# Reading a nanobody interface with a DUF2218 protein

The starting design is a nanobody modelled against a helix and neighbouring strands of its target, a DUF2218 domain-containing protein from Actinomycetes.

Target sequence: MDTSVQVEARVTGAAAERAVEAFLEPLTHDPAADGAGGVRVHHWGGFTVESAPAADGDGWRLVLASAGEDGFDSVEGAADSLVDALRATPGEVRLSWRALPATRVTDADPDAL

Starting nanobody: QVQLAESGGGLVQAGGSLRLSCAASGRTFSTYSMGWFRQAPGKERDFVAGIYRTPPINYYADSVKGRFTITRDNYKNTLYLQMDSLKPEDTAVYYCKGLRVPGGRDNFYRVWGQGTLVTVSS

Predicted starting complex, target first:
Amino acid sequence: MDTSVQVEARVTGAAAERAVEAFLEPLTHDPAADGAGGVRVHHWGGFTVESAPAADGDGWRLVLASAGEDGFDSVEGAADSLVDALRATPGEVRLSWRALPATRVTDADPDAL
Amino acid sequence: QVQLAESGGGLVQAGGSLRLSCAASGRTFSTYSMGWFRQAPGKERDFVAGIYRTPPINYYADSVKGRFTITRDNYKNTLYLQMDSLKPEDTAVYYCKGLRVPGGRDNFYRVWGQGTLVTVSS
């Protein structure tokens, strides 16, 4: 599957886990696609979410991804839903974003270049 | 509601540069995520570059990253695409798109310009 748009969200703060779970709750969990390190995969309509606790132990990492010509739209919708879930969650939550390459290369990730 | 009009297309030699503009009229330009798409003859419309409102980032298709730069000027209500190091495969009609999600992820409001032709000759 060719990915058209891919962005990373980092969610931190004391309420980060509750906020991420609230965002994921209405999505369809795909347990066959889950991975090591607490990686879970969810789907909804035109986008996919990979979520995991951050490797440094501070917060959660989410990757919002979509394919096809509606990928720009789907990621905006997913990102808005994440922001809404964070705003609705009591407690301290912080959010940051990073663009990722549209095609993932697992041995090398050139998005920093 | 926003109306979009592209300009700046034309004929350019490979290796050259061109700057596209997308003038927005109407209210609330700053609340839209904006993007450039292109369609070559016989092909599907492809994403080129975007400026999201949420997340607040710029995003580029891999085929144009490093060569194209998207910017917006909310004072002038204008979206730009600077295209450098142009290749024949960049030949397409380029479209400006605006996007809002006013009721959540299921409620998209989309607006398109009419397009501007870019031809890159060998």
């Amino acid at each position: 599957m060719d990915t058209s748009v891919q962005v990373e969200a980092r969610v931190t703060g004391a309420a980060a886990e509750r906020a991420v779970e609230a965002f994921l709750e209405p999505l369809t969990h795909d347990p066959a696609a889950d991975g090591a390190g607490g990686v879970r995969v969810h789907h909804w309509g035109g986008f996919t979410v990979e979520s995991a606790p951050a490797a440094d132990g501070d917060g959660w990492r989410l990757v919002l991804a979509s394919a096809g010509e509606d990928g720009f739209d789907s990621v905006e919708g997913a990102a808005d839903s994440l922001v809404d879930a964070l705003r609705a969650t009591p407690g301290e939550v912080r959010l940051s974003w990073r663009a990722l390459p549209a095609t993932r290369v697992t041995d090398a990730d050139p998005d920093a270049l | 509601q926003v109306q979009l009009a592209e300009s700046g297309g034309g004929l350019v030699q490979a290796g050259g540069s061109l700057r596209l503009s997308c003038a927005a009229s109407g209210r609330t330009f700053s609340t839209y995520s904006m993007g450039w798409f292109r369609q070559a003859p016989g092909k599907e419309r492809d994403f080129v570059a975007g400026i999201y409102r949420t997340p607040p980032i710029n995003y580029y298709a891999d085929s144009v990253k490093g060569r194209f730069t998207i910017t917006r000027d909310n004072y002038k209500n204008t979206l730009y695409l600077q295209m450098d190091s142009l290749k024949p495969e960049d030949t397409a009609v380029y479209y400006c798109k605006g996007l809002r999600v006013p009721g959540g992820r299921d409620n998209f409001y989309r607006v398109w310009g009419q397009g501007t032709l870019v031809t890159v000759s060998s």

Every structure and effect on binding here comes from computation, not experiment. Residues are numbered sequentially along each chain, not by an antibody scheme.

On the target helix, Phe72 is surrounded by the binder's Ser33, Phe37, Phe47, Tyr52 and Leu99. The binder's Lys97 and Arg110 form salt bridges with target Asp73, while its Ser33 and Thr54 hydrogen-bond to target Glu76. From CDR2, Pro55, Pro56, Ile57 and Tyr59 cover the target's strands around Val7, Trp97 and Ala99.

Each mutant is built on the best design so far, the incumbent, and compared with it. Replacements always refer to the binder.

## Ser33→Asn and Gly50→Tyr

Which binds more tightly, this mutant or the incumbent?

Prediction: The incumbent, by far.

Ser33 in CDR1 touches target Phe72 and hydrogen-bonds to Glu76, while Gly50 in CDR2 only grazes Phe72. The mutant cannot be placed reliably. Crowding around the target's ring is plausible, but neither replacement can be singled out.

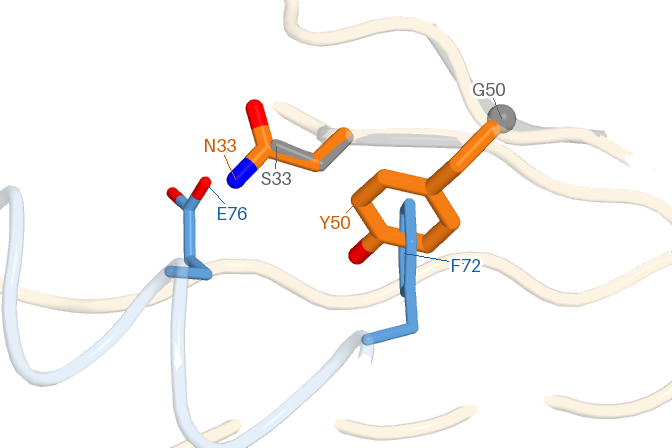
Ser33→Asn and Gly50→Tyr overlaid on the earlier pose near target Phe72 and Glu76, with old side chains gray, new ones orange and target residues blue. Dashes in these pictures mark polar contacts in a single prediction; the discussion ignores those that don't recur across predictions.

## Gly50→Phe

How would this replacement change the interaction?

Prediction: It would weaken it.

The new ring finds no lasting contact, and the binder's Ser33 and Leu99 both lose target Phe72. Glycine probably leaves room that the surrounding side chains need to close around that residue.

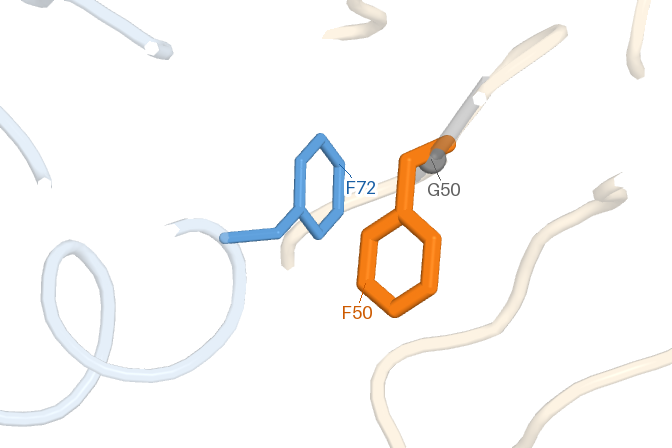
Gly50→Phe beside target Phe72.

## Ser33→Thr, Ile57→Leu and Asp106→Pro

Does binding go up, go down or stay flat?

Prediction: Flat, so the incumbent stays.

Thr33 keeps serine's contacts, hydrogen bond included. Leu57 adds target Trp97 and Arg98 to isoleucine's partners, while Pro106 in CDR3 gives up target Trp44. These changes may offset one another, or each may matter little.

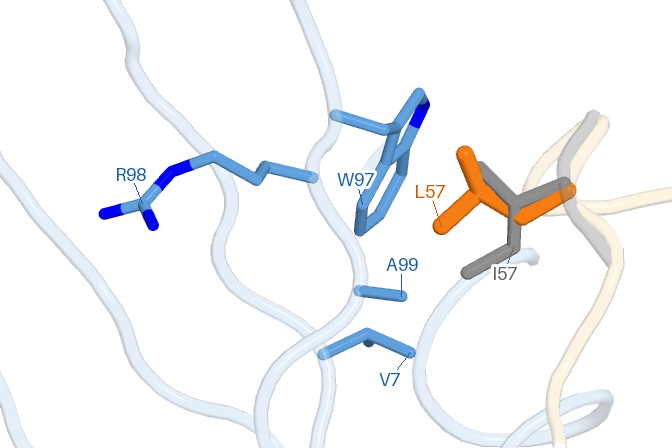
Ile57→Leu with target Val7, Trp97, Arg98 and Ala99.

## Pro55→Tyr and Pro56→Phe

Do these replacements strengthen binding?

Prediction: No, it weakens greatly.

Both prolines lie against target Trp97, and Pro55 also reaches Val7 and Ala79. The mutant has no dependable pose. Two aromatic rings may be too bulky here, or losing both rigid prolines may reshape the loop.

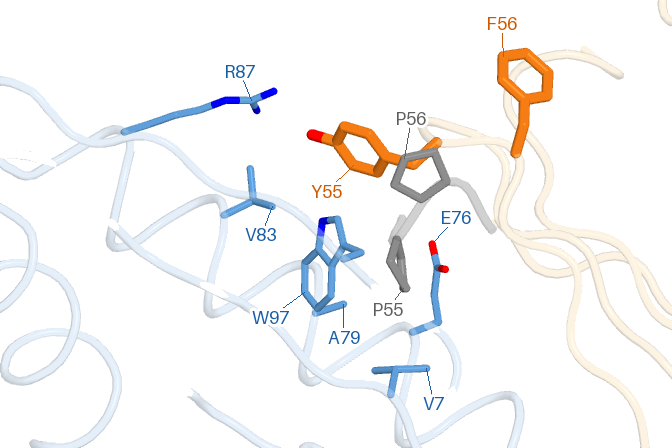
Pro55→Tyr and Pro56→Phe overlaid on the earlier pose near target Val7, Ala79 and Trp97.

## Arg53→Lys and Ile57→Leu

Between this mutant and the incumbent, which binds more tightly?

Prediction: The mutant, which becomes the incumbent.

Lys53, like arginine, only brushes target Glu76. Leu57 again spreads onto target Trp97 and Arg98, and the framework's Asp62 gains a hydrogen bond to the backbone of target Ala102. Broader coverage may help, though the two replacements are not separated.

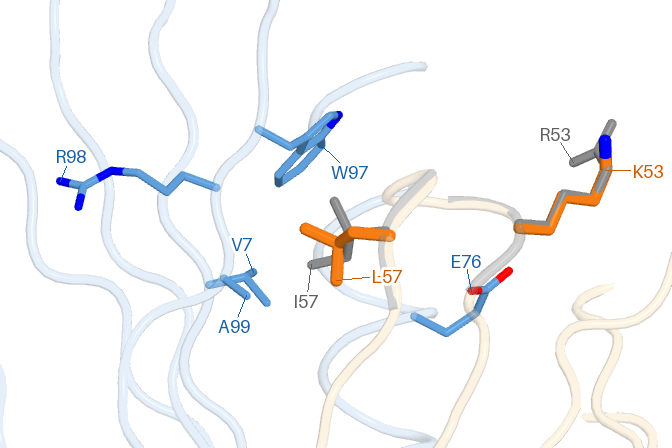
Ile57→Leu and Arg53→Lys with target Val7, Glu76, Trp97, Arg98 and Ala99.

## Pro55→Lys, Lys97→Asn and Arg105→Tyr

What would these replacements do to the interaction?

Prediction: They would weaken it severely.

No trustworthy pose emerges. Lys55 brings charge to a nonpolar patch, Asn97 cannot form lysine's salt bridge with target Asp73, and Tyr105 replaces an arginine resting on target Trp44. The first two are chemically suspect, but their shares are unknown.

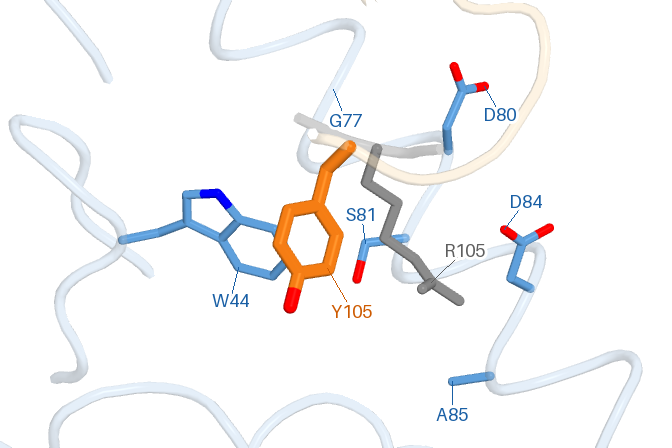
Arg105→Tyr overlaid on the earlier pose near target Trp44, Gly77, Asp80 and Ser81.

## Pro55→Ser

Up, down or flat: where does binding go?

Prediction: Far down.

Serine keeps target Trp97 but loses Val7 and Ala79, and the binder's neighbouring Thr54 lets go of target Asp80. A small polar side chain seems unable to fill this hydrophobic spot between strand and helix.

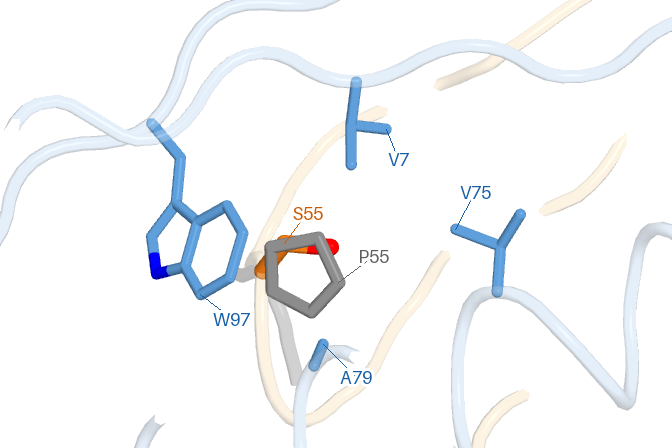
Pro55→Ser with target Val7, Val75, Ala79 and Trp97.

## Pro55→Tyr, Tyr59→Asn and Arg105→Thr

Does this combination bind more strongly than the incumbent?

Prediction: No, much more weakly.

Tyr55 retains proline's three partners, but Thr105 loses target Trp44. Tyr59 lies along target Val5, Gln6, Val7 and Ala99 and hydrogen-bonds to the backbones of Gln6, Leu100 and Ala102; asparagine keeps only the Gln6 bond. That loss is a likely contributor, though it is not isolated.

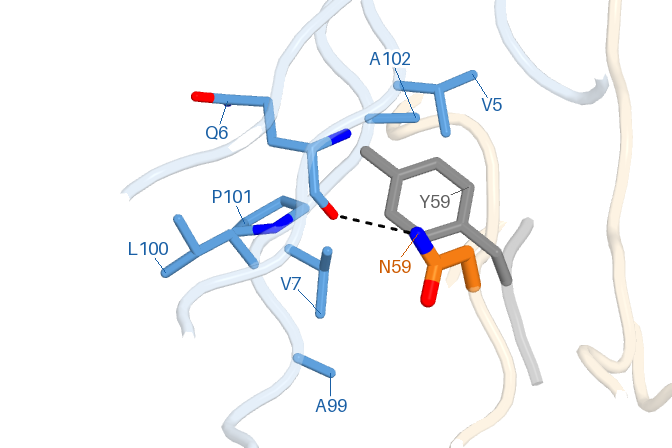
Tyr59→Asn with target Val5, Gln6, Val7 and Ala99 through Ala102.

## Arg105→Pro

Which is the tighter binder, the Pro105 mutant or the incumbent?

Prediction: The mutant, and Pro105 is carried forward.

Arginine touches target Trp44, whereas proline also reaches the target's Phe47 and Gly77. Its compact, nonpolar ring probably suits this aromatic surface and may steady CDR3.

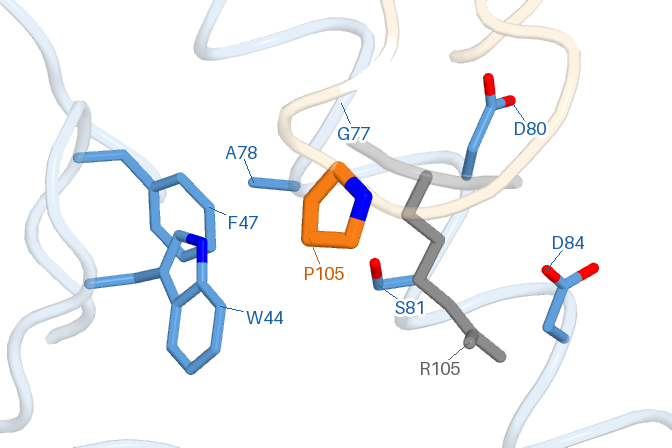
Arg105→Pro with target Trp44, Phe47 and Gly77.

## Leu99→Tyr

How would tyrosine at this CDR3 position affect the interaction?

Prediction: It would weaken it greatly.

Tyrosine keeps leucine's contacts with target Phe72, Asp73 and Glu76, even adding a hydrogen bond to the Asp73 backbone. Elsewhere, the binder's Val101 loses target Glu76 and its Asp62 loses a bond to target Thr103. The larger ring may shift the binder, but the contacts explain the size of the drop poorly.

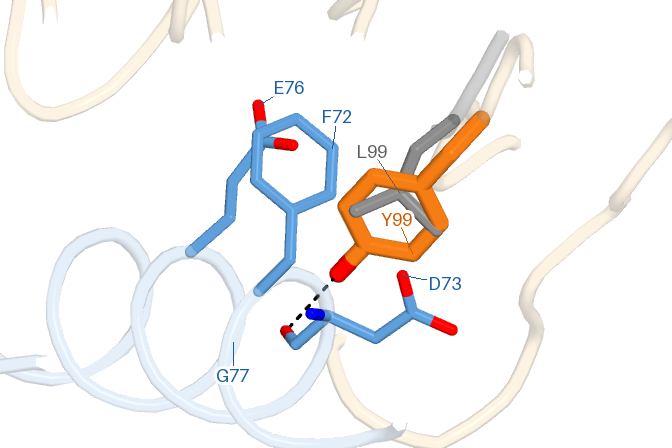
Leu99→Tyr with target Phe72, Asp73, Glu76 and Gly77.

## Tyr52→Phe, Pro55→Ile and Pro102→Leu

Does binding rise, fall or hold level?

Prediction: It rises, and all three replacements enter the incumbent.

Phe52 gives up tyrosine's hydrogen bond to the target Phe72 backbone and its Val5 contact, but stays against Phe72, Val75 and Glu76. Ile55 touches target Val7, Trp97 and Ala79, the last of which proline has lost in the incumbent. Position 102 makes no stable contact either way.

The binder's Lys53 and Thr54 also gain hydrogen bonds to target Glu76, while Thr54 leaves Asp80. A better-seated CDR2 is plausible, with the credit undivided.

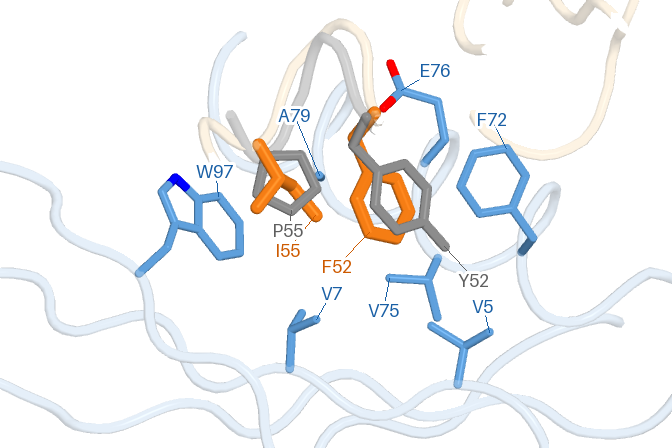
Tyr52→Phe and Pro55→Ile with target Val7, Phe72, Val75, Glu76, Ala79 and Trp97.

## Met34→Phe

Does this replacement give stronger binding?

Prediction: No, it about matches the incumbent, which stays.

Either side chain at this CDR1 position scarcely reaches target Phe72, and no other contacts change. The position seems to contribute little to the interface.

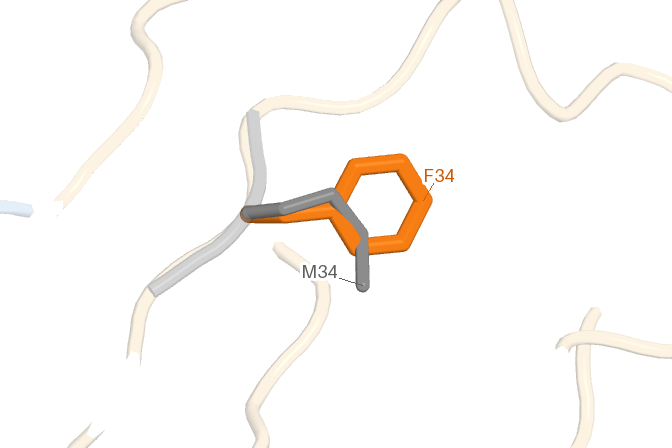
Met34→Phe, with no target residue close enough to draw.

## Lys53→Arg, Leu57→Ile and Asp106→Leu

Which binds more tightly, this triple mutant or the incumbent?

Prediction: Neither; they look equivalent, and the incumbent remains.

Arg53 loses the backbone hydrogen bond to target Glu76, and Ile57 keeps leucine's partners. Leu106 trades a hydrogen bond with target Trp44 for wider contact with target residues 44 to 47 and Ser74. Touching more residues brings no net predicted gain here.

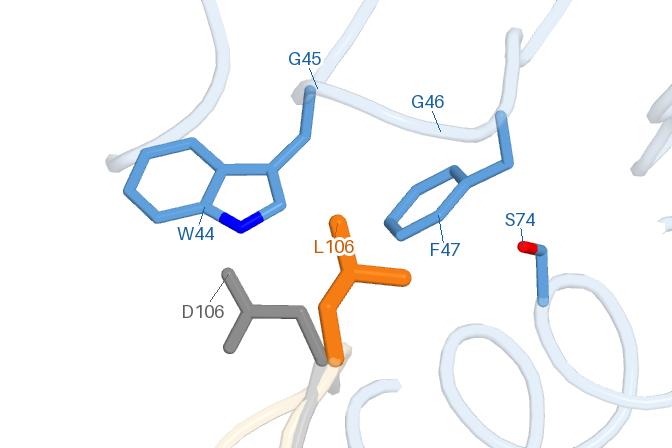
Asp106→Leu with target Trp44, Gly45, Gly46, Phe47 and Ser74.

## Gly50→Asn, Leu57→Asp and Phe108→Ser

How would these three replacements alter the interaction?

Prediction: They would weaken it sharply.

Asn50 now touches target Phe72, while the binder's Ser33 loses both Phe72 and Glu76. Asp57 hydrogen-bonds to the target's Ala99 backbone but abandons Trp97 and Arg98. Ser108 loses phenylalanine's hold on target Asp73 and Gly77. Crowding and lost hydrophobic cover could both contribute.

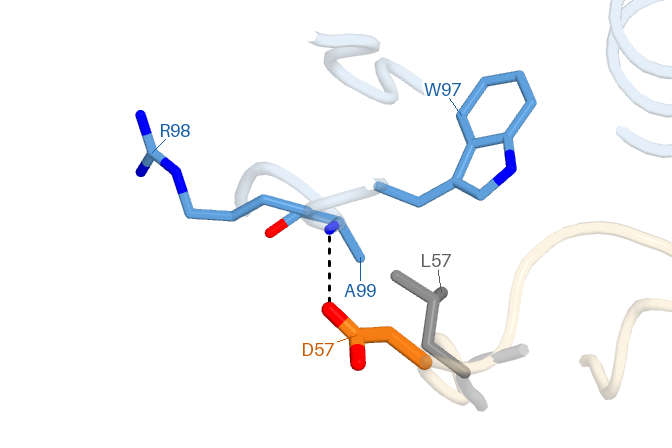
Leu57→Asp with target Trp97, Arg98 and Ala99.

## Phe52→Arg and Thr54→Glu

Is binding up, down or flat after this pair?

Prediction: Down, by a wide margin.

Arg52 forms salt bridges with target Glu76 and Asp80 but leaves Phe72 and Val75. Glu54 loses threonine's hydrogen bonds to target Glu76 and its contacts with Ala79 and Val83, and may be repelled by the acidic helix. The new ion pairs apparently cannot replace the close fit.

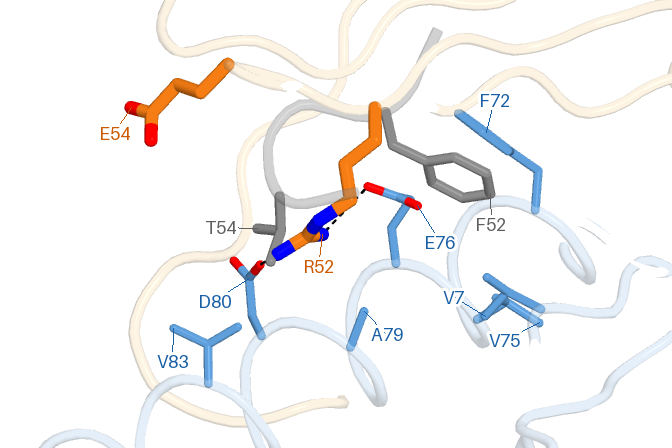
Phe52→Arg and Thr54→Glu with target Phe72, Val75, Glu76, Ala79, Asp80 and Val83.

## Leu57→Ile

Does this replacement alone strengthen binding?

Prediction: No, it is about the same, and Leu57 stays.

Both isomers cover target Trp97, Arg98 and Ala99. Their equivalence here cautions against crediting leucine alone for the earlier predicted gain alongside Lys53.

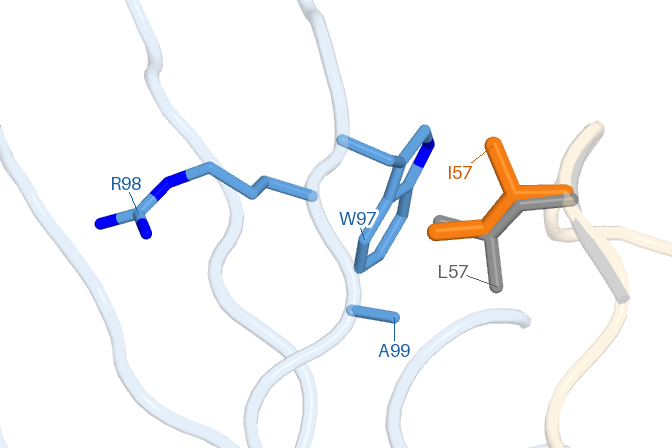
Leu57→Ile with target Trp97, Arg98 and Ala99.

## Gly50→Val, Phe52→Tyr and Tyr59→Ile

Does this mutant or the incumbent bind more tightly?

Prediction: The incumbent, by a long way.

The mutant's placement is too uncertain to read contacts from. Tyr52 is accommodated in earlier designs, so suspicion falls more on Val50, which adds bulk beside target Phe72, and Ile59, which lacks tyrosine's ring and hydroxyl.

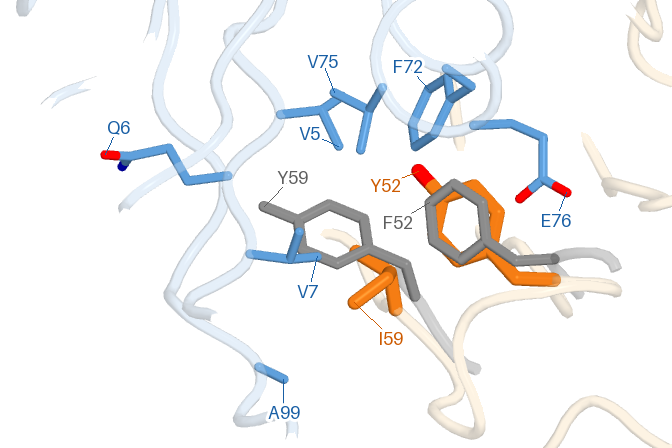
Tyr59→Ile and Phe52→Tyr with target Val5, Gln6, Val7, Phe72, Val75 and Ala99.

## Ser33→Ala

How would removing this hydroxyl change the interaction?

Prediction: It likely wouldn't, so Ser33 stays.

Alanine touches target Phe72 and Glu76 without serine's hydrogen bond. That bond appears dispensable, and small size may matter more.

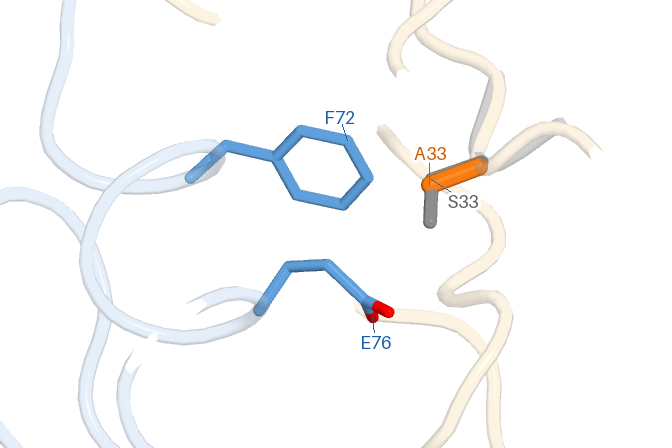
Ser33→Ala with target Phe72 and Glu76.

## The resulting design

The best design carries Tyr52→Phe, Arg53→Lys, Pro55→Ile, Ile57→Leu, Pro102→Leu and Arg105→Pro. It is predicted to bind far better than the start, with a confidently modelled interface.

Final nanobody: QVQLAESGGGLVQAGGSLRLSCAASGRTFSTYSMGWFRQAPGKERDFVAGIFKTIPLNYYADSVKGRFTITRDNYKNTLYLQMDSLKPEDTAVYYCKGLRVLGGPDNFYRVWGQGTLVTVSS

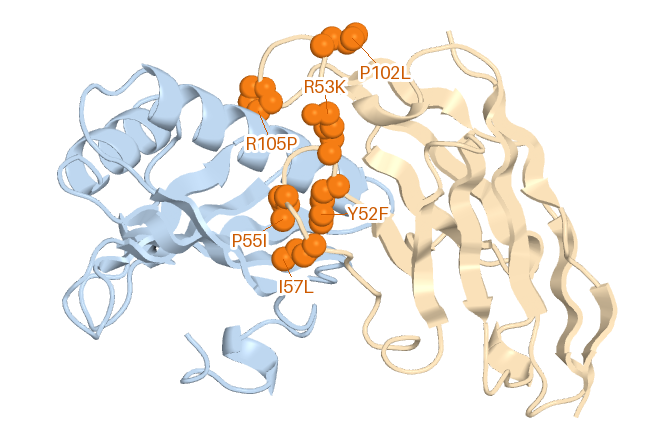
The final complex, with the target pale blue, the binder pale orange and side chains that differ from the start as orange spheres.

## What this target wants

Around target Phe72, the predictions favor a close fit: glycine at binder position 50, a small residue at 33, an aromatic ring at 52 and leucine rather than tyrosine at 99. On the acidic helix, the best design keeps Lys97 and Arg110 paired with target Asp73, Phe108 lying against it, and Thr54 bonded to target Glu76, although none of these is tested alone.

Over target Val7, Ala79, Trp97 and Ala99, the predictions favor nonpolar side chains: isoleucine or proline at binder position 55, proline at 56, and leucine or isoleucine at 57. Binder Tyr59 seems worth keeping for its ring contacts and its bonds to the target backbone. Near the target's Trp44 and Phe47, proline is favored over arginine at 105, while 106 appears tolerant.

The predictions argue against adding bulk at binder positions 50 and 99, making 55 small and polar, or trading hydrophobic contact for charge. An added hydrogen bond or salt bridge does not by itself signal tighter modelled binding.